The target is a bacterial iron-binding zinc finger CDGSH type domain-containing protein.

Target sequence: MGKTKEYSNGETTIVWEADKCIHSAICVKGLPDVFQPKDRPWIKIDAAPTEALVNQVKQCPSGALSYYMNDASDASSEVLETKVEVMENGPLLVYGTLQVTHKDGKQETKNKTTAFCRCGASHNKPYCDGTHVKNDFRG

Starting binder sequence: SHMMDEFRPRFERAKRATPKEKQLIFGIMADELEEASDADLRELRRIAERRIRRSGDREYREAAREFRREVLEVLRRRAQ

A model of the two together, with the target as the first chain:
């Protein structure tokens, strides 16, 4: 039942995908004025500067929180590129719509941001489930 | 329902979560209540009431009470 929700101000949009959340509470601890689970809406996009929002959202270990800039150039290069971000001591974040083919040949579509396991210990391989935090993964 | 398949494990996960994690788990569930069927809302109310009665964890009970209040608020608005 997880839905994608977006929270926008004039500069940036935070994307929230509840079904990806592993409940680490890193967001609540990092910016408690922004991420207030008791409120509706629970993300107060105007409670911090854009730089702080982006830095905090990037720390989400599962990619349940992500962002895009509202004025990002639509100058799609003649070459489309896939953005990948390697989190320190954490997963590999792949941005965009992906078609993932599993070893048994089954295919699934992943949208927005997908977090792949780098620690090798996830119980939801190939995807991150937060085990890298519990195991103190270094990489 | 598909919502209940997601929510039941979250009630269990919250039992061992830190206070901040409990707030997040129940808050995320509450954020999705507007999309729940009346039948699911009634089931969520029953689950929350059982957790409030049976848990020895004050912080869990408090979060579950707040969640129950939000379930009741949605049901009340729909009865208008």
């Amino acid at each position: 039942m997880g839905k994608t929700k977006e929270y926008s101000n004039g500069e940036t949009t935070i994307v929230w995908e509840a079904d990806k959340c592993i409940h680490s509470a890193i967001c609540v601890k990092g910016l408690p004025d922004v991420f207030q689970p008791k409120d509706r809406p629970w993300i107060k996009i105007d409670a911090a500067p854009t730089e702080a929002l982006v830095n905090q959202v990037k720390q989400c270990p599962s990619g349940a929180l992500s962002y895009y800039m509202n004025d990002a150039s639509d100058a799609s290069s003649e070459v489309l590129e896939t953005k990948v971000e390697v989190m320190e001591n954490g997963p590999l974040l792949v941005y965009g719509t992906l078609q993932v083919t599993h070893k048994d040949g089954k295919q699934e579509t992943k949208n927005k941001t997908t977090a792949f396991c780098r620690c090798g210990a996830s119980h939801n391989k190939p995807y991150c489930d937060g085990t890298h935090v519990k195991n103190d993964f270094r990489g | 329902s598909h919502m209940m398949d997601e929510f039941r494990p979250r009630f269990e996960r919250a039992k061992r979560a830190t206070p901040k994690e409990k707030q997040l788990i129940f808050g995320i569930m509450a954020d999705e209540l507007e999309e729940a069927s009346d039948a699911d809302l009634r089931e969520l109310r029953r689950i929350a009431e059982r957790r409030i009665r049976r848990s020895g964890d004050r912080e869990y009970r408090e979060a579950a009470r707040e969640f129950r209040r939000e379930v009741l608020e949605v049901l009340r608005r729909r009865a208008q």

All structures and binding outcomes here are computed predictions, and none has been measured in an experiment.

## Round 1: L24Y and D31W

Problem: On binder helix 2, L24 rests against target H23, A25, P37 and W42. Binder D31 also touches W42, and makes a salt bridge and a backbone hydrogen bond with target K5. What do L24Y and D31W do together?

Solution: The variant scores far below the start, which remains the working design. No reliable binding pose emerges. Large rings may crowd the interface, but the effects of the two mutations cannot be separated here.

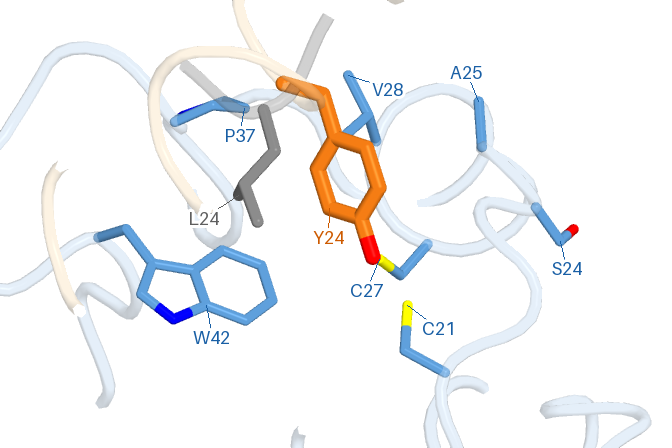
Binder L24Y, with the old side chain gray, the new one orange, and target residues including A25, P37 and W42 blue. Dashes in these pictures mark polar contacts in a single prediction; the text follows the consensus of the predictions, so the two can differ.

## Round 2: D31S

Problem: Binder D31 pairs with target K5 and lies against target W42. What happens with the small, neutral side chain of D31S?

Solution: Computed binding goes down sharply, and D31 stays. The binder cannot be placed with confidence. Serine is unlikely to crowd anything, which points to the lost charge pairing with K5.

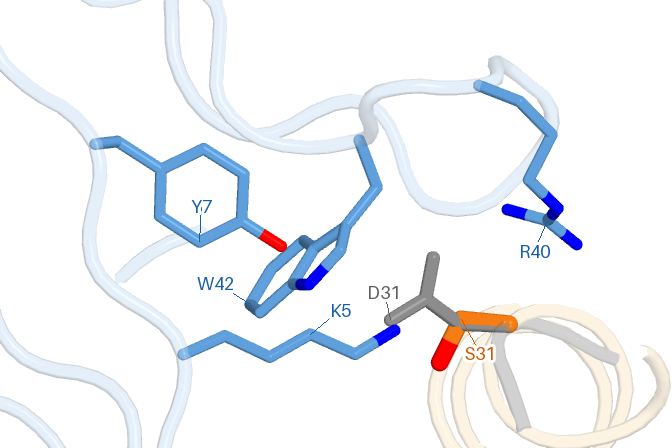
Binder D31S, overlaid on the earlier design's pose, with target K5, Y7, R40 and W42.

## Round 3: E21Y

Problem: Binder E21, on helix 2, only grazes the target loop at H23, S24 and A25. How does E21Y fare?

Solution: It is a much poorer predicted binder and is dropped. There is no dependable pose to inspect, though the ring may be too bulky so near the loop.

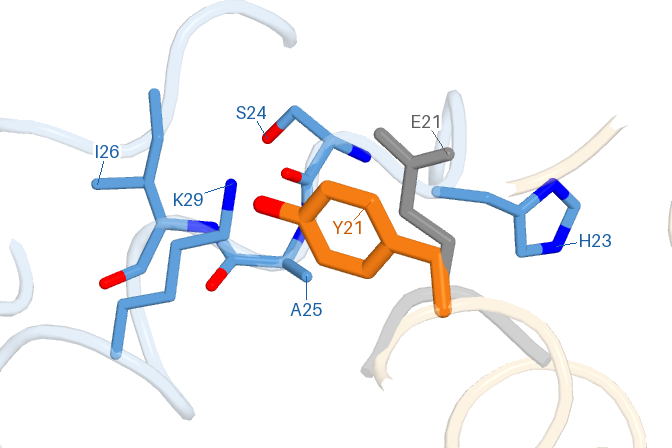
Binder E21Y, overlaid on the earlier design's pose, near target H23, S24 and A25.

## Round 4: E70D

Problem: On binder helix 4, E70 forms a salt bridge with target R40. What follows from E70D, which keeps the charge on a shorter side chain?

Solution: The mutation is predicted to be very damaging, so E70 stays. The modelled complex is uncertain, but aspartate, one carbon shorter, may fail to reach R40.

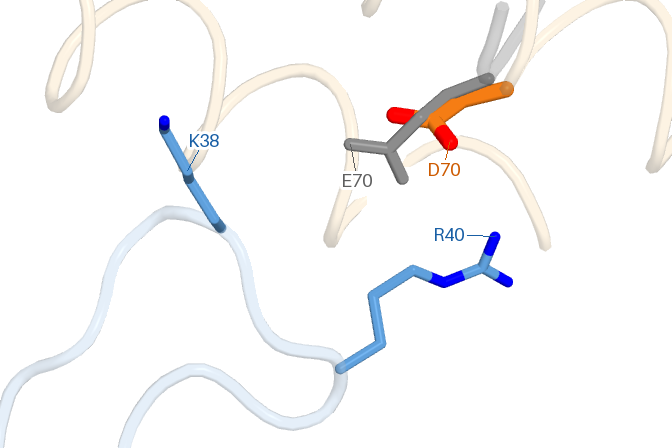
Binder E70D with target K38 and R40.

## Round 5: E21K

Problem: Binder E21 makes only faint contact with target H23, S24 and A25. What does reversing its charge with E21K do?

Solution: It is predicted to be tolerated, with about the same result, and is not carried forward. Binder K21 lies against target S24 and A25 and binder K20 meets target V28, while binder L24 loses target W42. These changes may offset each other.

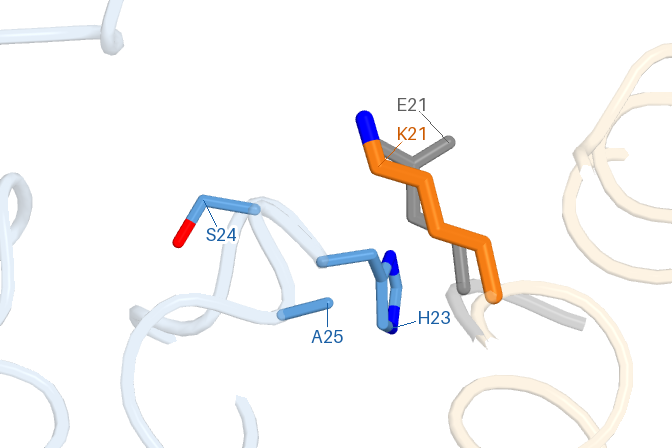
Binder E21K with target H23, S24 and A25.

## Round 6: E6F and D31L

Problem: Binder E6, on helix 1, brushes target D19, while binder D31 engages target K5 and W42. How does the hydrophobic pair E6F and D31L compare with the working design?

Solution: It scores far below, and neither mutation is kept. No trustworthy pose results. Given D31S, losing the aspartate is a plausible cause, although this round isolates neither mutation.

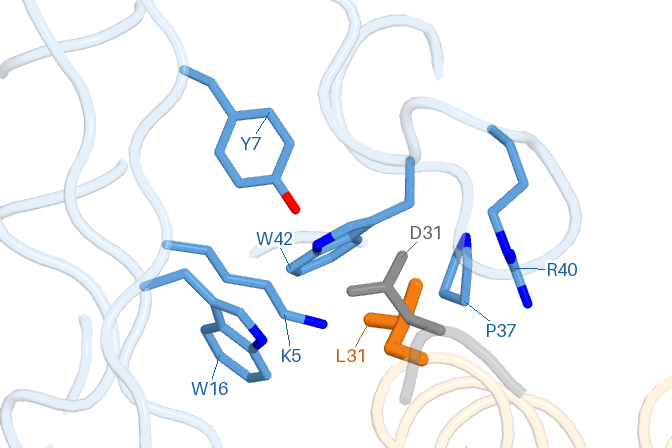
Binder D31L among target residues including K5, W16, R40 and W42.

## Round 7: K20E and Q23Y

Problem: On binder helix 2, K20 skims target A25, V28 and K29, and Q23 leans on target K38. What comes of K20E with Q23Y?

Solution: Computed binding falls steeply, leaving the working design as it is. With no reliable pose, contacts cannot show whether the charge reversal, the ring or both are responsible.

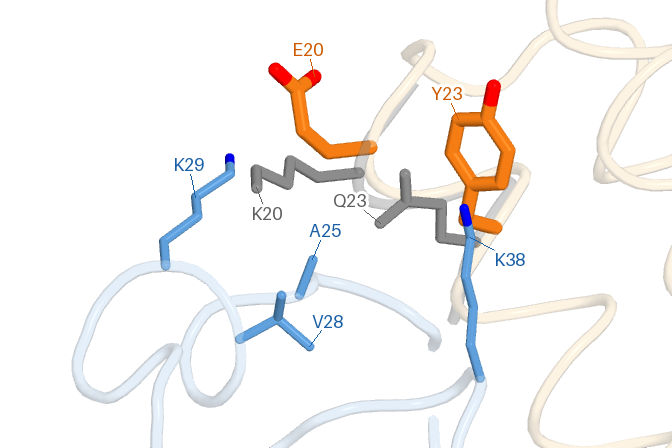
Binder K20E and Q23Y, overlaid on the earlier design's pose, with target A25, V28, K29 and K38.

## Round 8: E21Q

Problem: Binder E21 sits at the fringe of target H23, S24 and A25. What if E21Q replaces its acid with an amide of similar size?

Solution: The variant is a far better predicted binder and becomes the working design. Q21 hydrogen bonds to the backbone of target H23 and S24. An amide can donate hydrogen bonds as well as accept them, which probably suits this exposed loop backbone better than a carboxylate does.

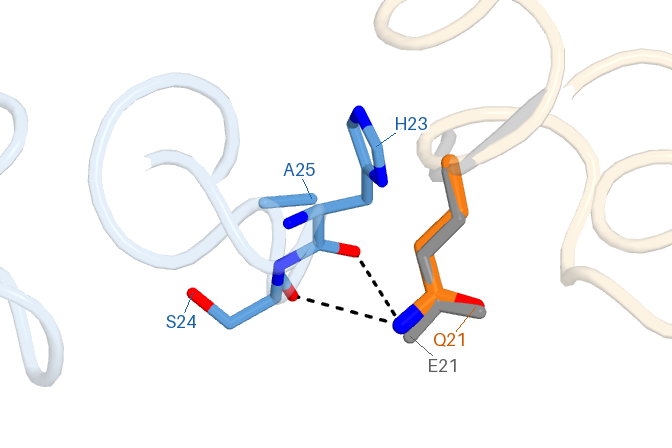
Binder E21Q with target H23, S24 and A25.

## Round 9: K20I and E35D

Problem: At opposite ends of binder helix 2, K20 lightly touches target V28 and K29, and E35 rests on target K3. What is the effect of K20I with E35D?

Solution: Computed binding goes up, and both mutations join the working design. I20 settles against V28 and K29 on a target helix, while D35 has no lasting target contact. Binder E66 gains contact with target K38, binder I28 loses target C21, and binder E32 no longer sits near the like-charged target D19. Added hydrophobic contact and reduced repulsion may both help, but neither mutation can be credited alone.

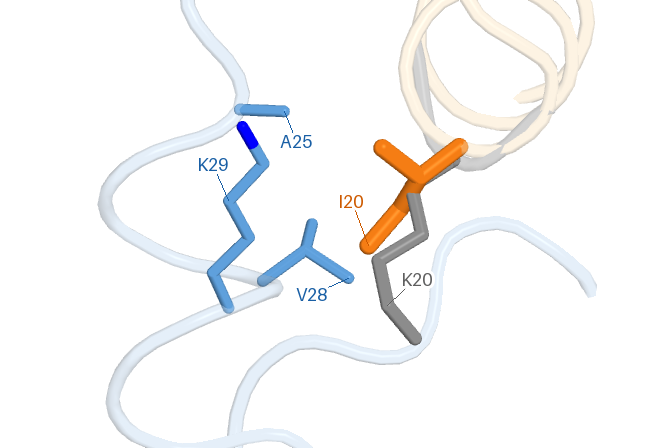
Binder K20I with target A25, V28 and K29.

## Round 10: Q21H

Problem: Binder Q21 hydrogen bonds to the backbone of target H23. How does Q21H, which offers a polar ring, compare?

Solution: It scores far below the working design, so Q21 stays. H21 bonds instead to the backbone of target S24 and lies against S24 and A25. Binder M3 and E6 gain target M1, contact with target W42 passes from binder L24 to I28, and binder E66 loses a salt bridge to target K38. The bond to H23 in particular seems to matter, perhaps by seating the helix.

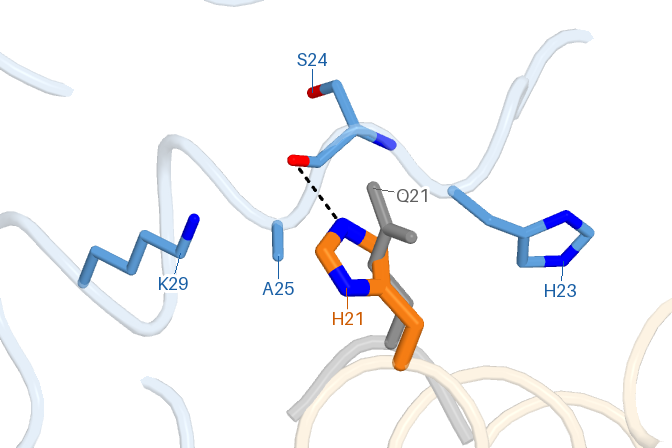
Binder Q21H with target H23, S24, A25 and K29.

## Round 11: E6F

Problem: Binder E6 hardly reaches target D19. What does E6F do by itself?

Solution: It is predicted to be advantageous and enters the working design. F6 lies across target M1, A18 and D19. Binder I28 regains target C21 and binder E32 gains a salt bridge to target K5, though binder E66 packs less closely against target K38. The ring probably helps by covering more surface and removing an acid near D19. This also points to D31L as the trouble in round 6.

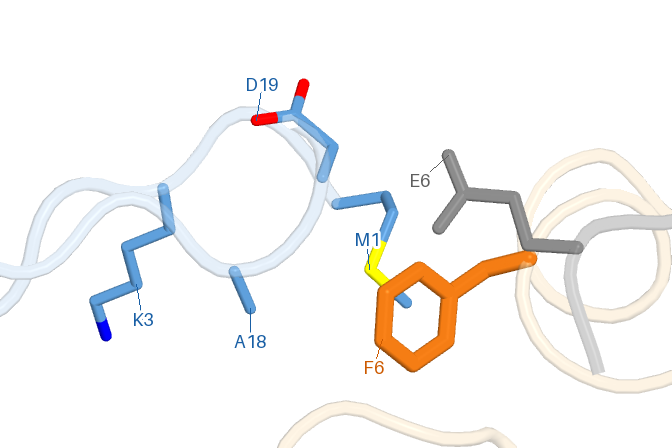
Binder E6F with target M1, K3, A18 and D19.

## Round 12: E32F

Problem: Binder E32, on helix 2, touches target M1 and forms a salt bridge with target K5. What does an aromatic ring bring in E32F?

Solution: Computed binding drops a long way, and E32 stays. F32 contacts target K3, K5 and A18, and binder M3 and F6 also reach K3. Binder R10 leaves target H23 to hydrogen bond with the backbone of A18, and binder I28 loses target C21. The new contacts apparently cannot repay the lost salt bridge and looser hold on that loop.

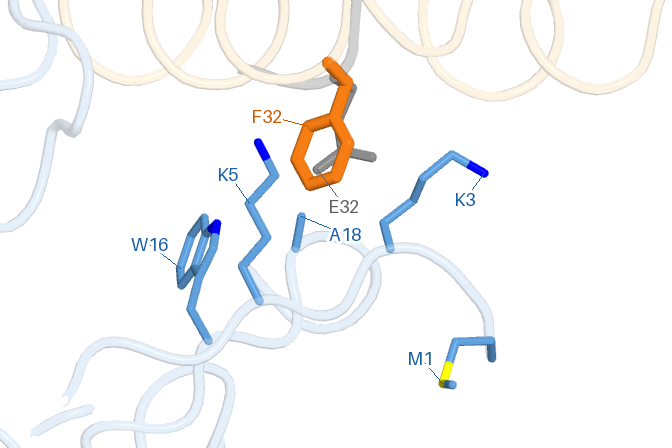
Binder E32F with target M1, K3, K5, W16 and A18.

## Round 13: L24I

Problem: Binder L24 nestles among target H23, A25, P37 and W42. What happens when L24I moves the side chain's branch point?

Solution: The result is a much poorer predicted binder, and L24 is retained. I24 keeps target H23 and A25 and adds V28, but misses P37 and W42. Binder R10 loses target H23, and binder I20 loses target V28. The site seems to need leucine's shape as well as its hydrophobicity.

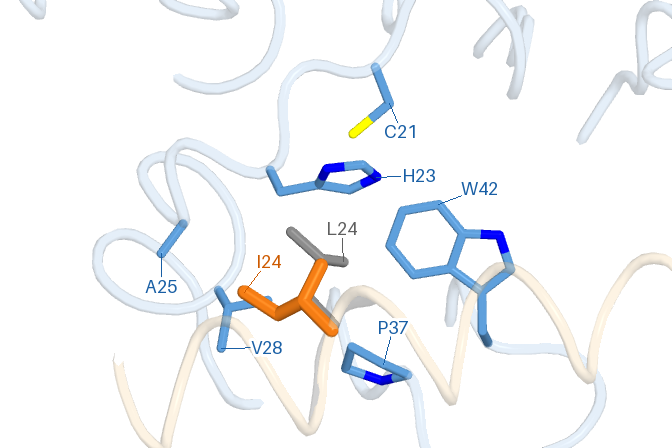
Binder L24I among target residues including H23, A25, V28, P37 and W42.

## Round 14: Q23T

Problem: Binder Q23 lies alongside target K38. How does the shorter, branched side chain of Q23T fare?

Solution: It scores about level with the working design, which keeps Q23. T23 still touches target K38 and adds P37, suggesting that this contact does not depend on glutamine's length or amide.

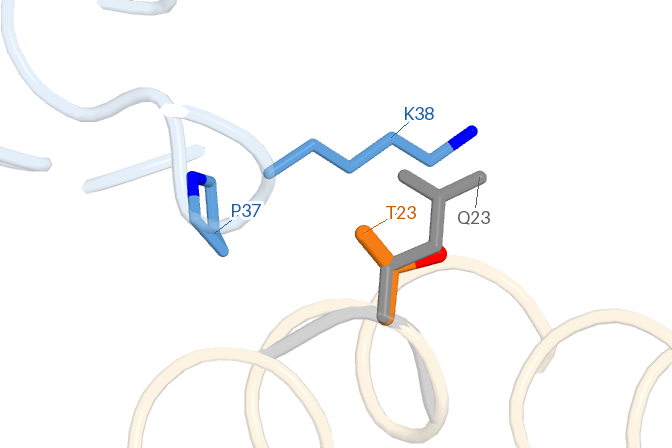
Binder Q23T with target P37 and K38.

## Round 15: E66D

Problem: On binder helix 4, E66 makes a salt bridge with target K38. What does shortening it through E66D do?

Solution: Computed binding is essentially unchanged, and E66 stays. D66 only grazes K38, so this bridge appears to contribute little, in contrast to the bridge from binder E70 to target R40.

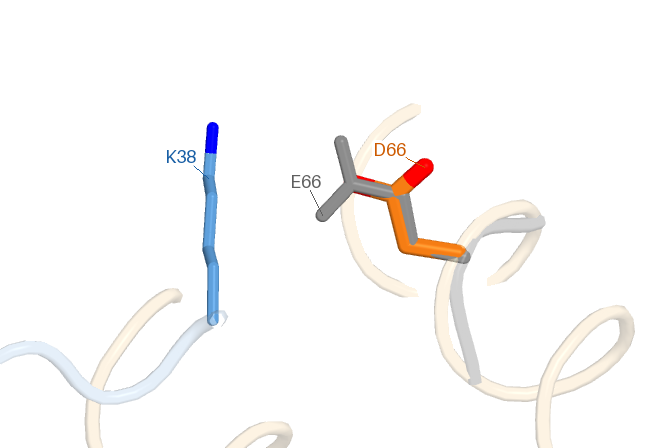
Binder E66D with target K38.

## Round 16: D31W

Problem: Binder D31 still bonds to target K5 and touches target W42. What does D31W do without a partner mutation?

Solution: It is predicted to be severely damaging and is set aside. W31 presses against target K5, R40 and P41 but makes neither polar link to K5, and binder G27 loses its backbone hydrogen bond with R40. The ring probably disturbs that loop contact on top of removing the charge.

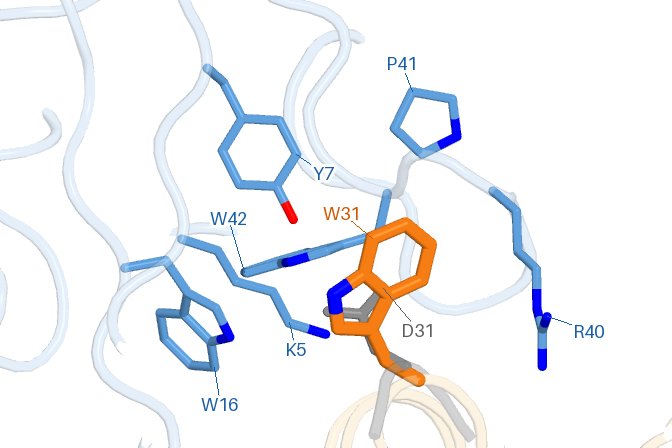
Binder D31W among target residues including K5, R40, P41 and W42.

## Round 17: D31T

Problem: Threonine is close in size to binder D31, the partner of target K5 and W42. How does D31T compare?

Solution: It scores far below the working design, so D31 remains. T31 keeps W42 but not the links to K5. Binder D35 takes up a salt bridge to K5 and binder E32 touches target A18, while binder L24 loses W42. Every replacement tried at 31 removes the acid, and a bridge from elsewhere seems unable to stand in for it.

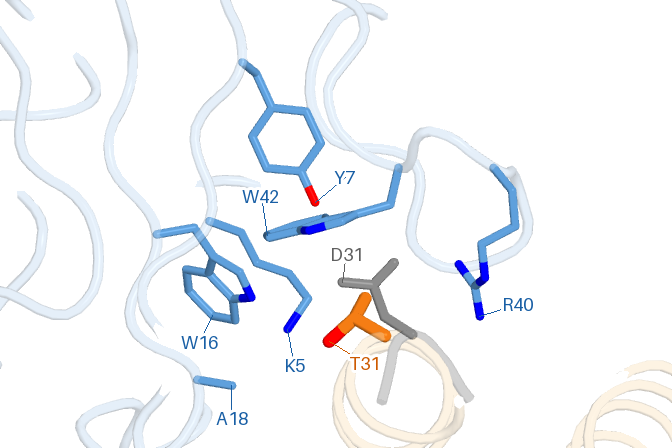
Binder D31T among target residues including K5, A18 and W42.

## Round 18: Q21V and I25Y

Problem: Binder Q21 hydrogen bonds to the backbone of target H23, and binder I25, a helical turn away, rests on that histidine. What do Q21V and I25Y do together?

Solution: The pair gives a poorer predicted binder and is not adopted. V21 only brushes target H23 and A25, while Y25 maintains contact with H23. Binder E32 gains target A18, and binder L24 loses target W42. The missing hydrogen bond is a likely contributor, but neither mutation is tested alone.

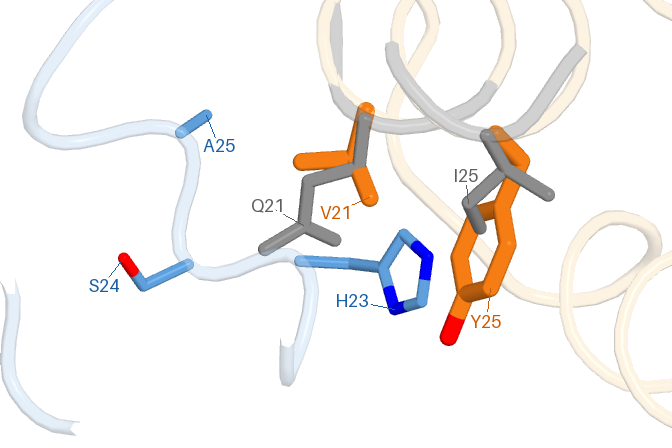
Binder Q21V and I25Y with target H23, S24 and A25.

## The final design

The best design is the working design from round 11, carrying E6F, K20I, E21Q and E35D. It scores far above the start, and its interface is predicted with confidence.

Final binder sequence: SHMMDFFRPRFERAKRATPIQKQLIFGIMADELEDASDADLRELRRIAERRIRRSGDREYREAAREFRREVLEVLRRRAQ

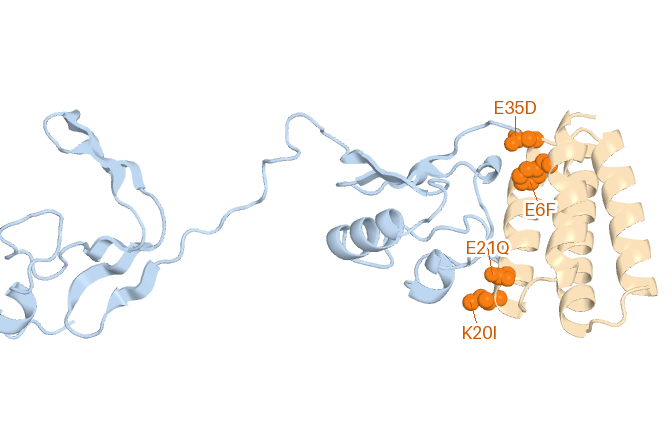
The whole final complex, with the target pale blue, the binder pale orange, and side chains that differ from the start as orange spheres.

## What does this target want from a binder?

The predictions favor an interface carried by binder helix 2. They call for glutamine at 21 to bond with the backbone of target H23, leucine at 24 to span target H23, A25, P37 and W42, and acids at 31 and 32 to pair with target K5. Support comes from phenylalanine at binder position 6, over target M1, A18 and D19, and from glutamate at 70, long enough to reach target R40. Isoleucine at binder position 20, against target V28 and K29, is also favored, though tested only with E35D.

Binder positions 23 and 66 tolerate the shorter side chains tried. The predictions argue against removing the acid at binder position 31, placing a ring at 21 or 32, or treating L24I and E70D as harmless because they look conservative.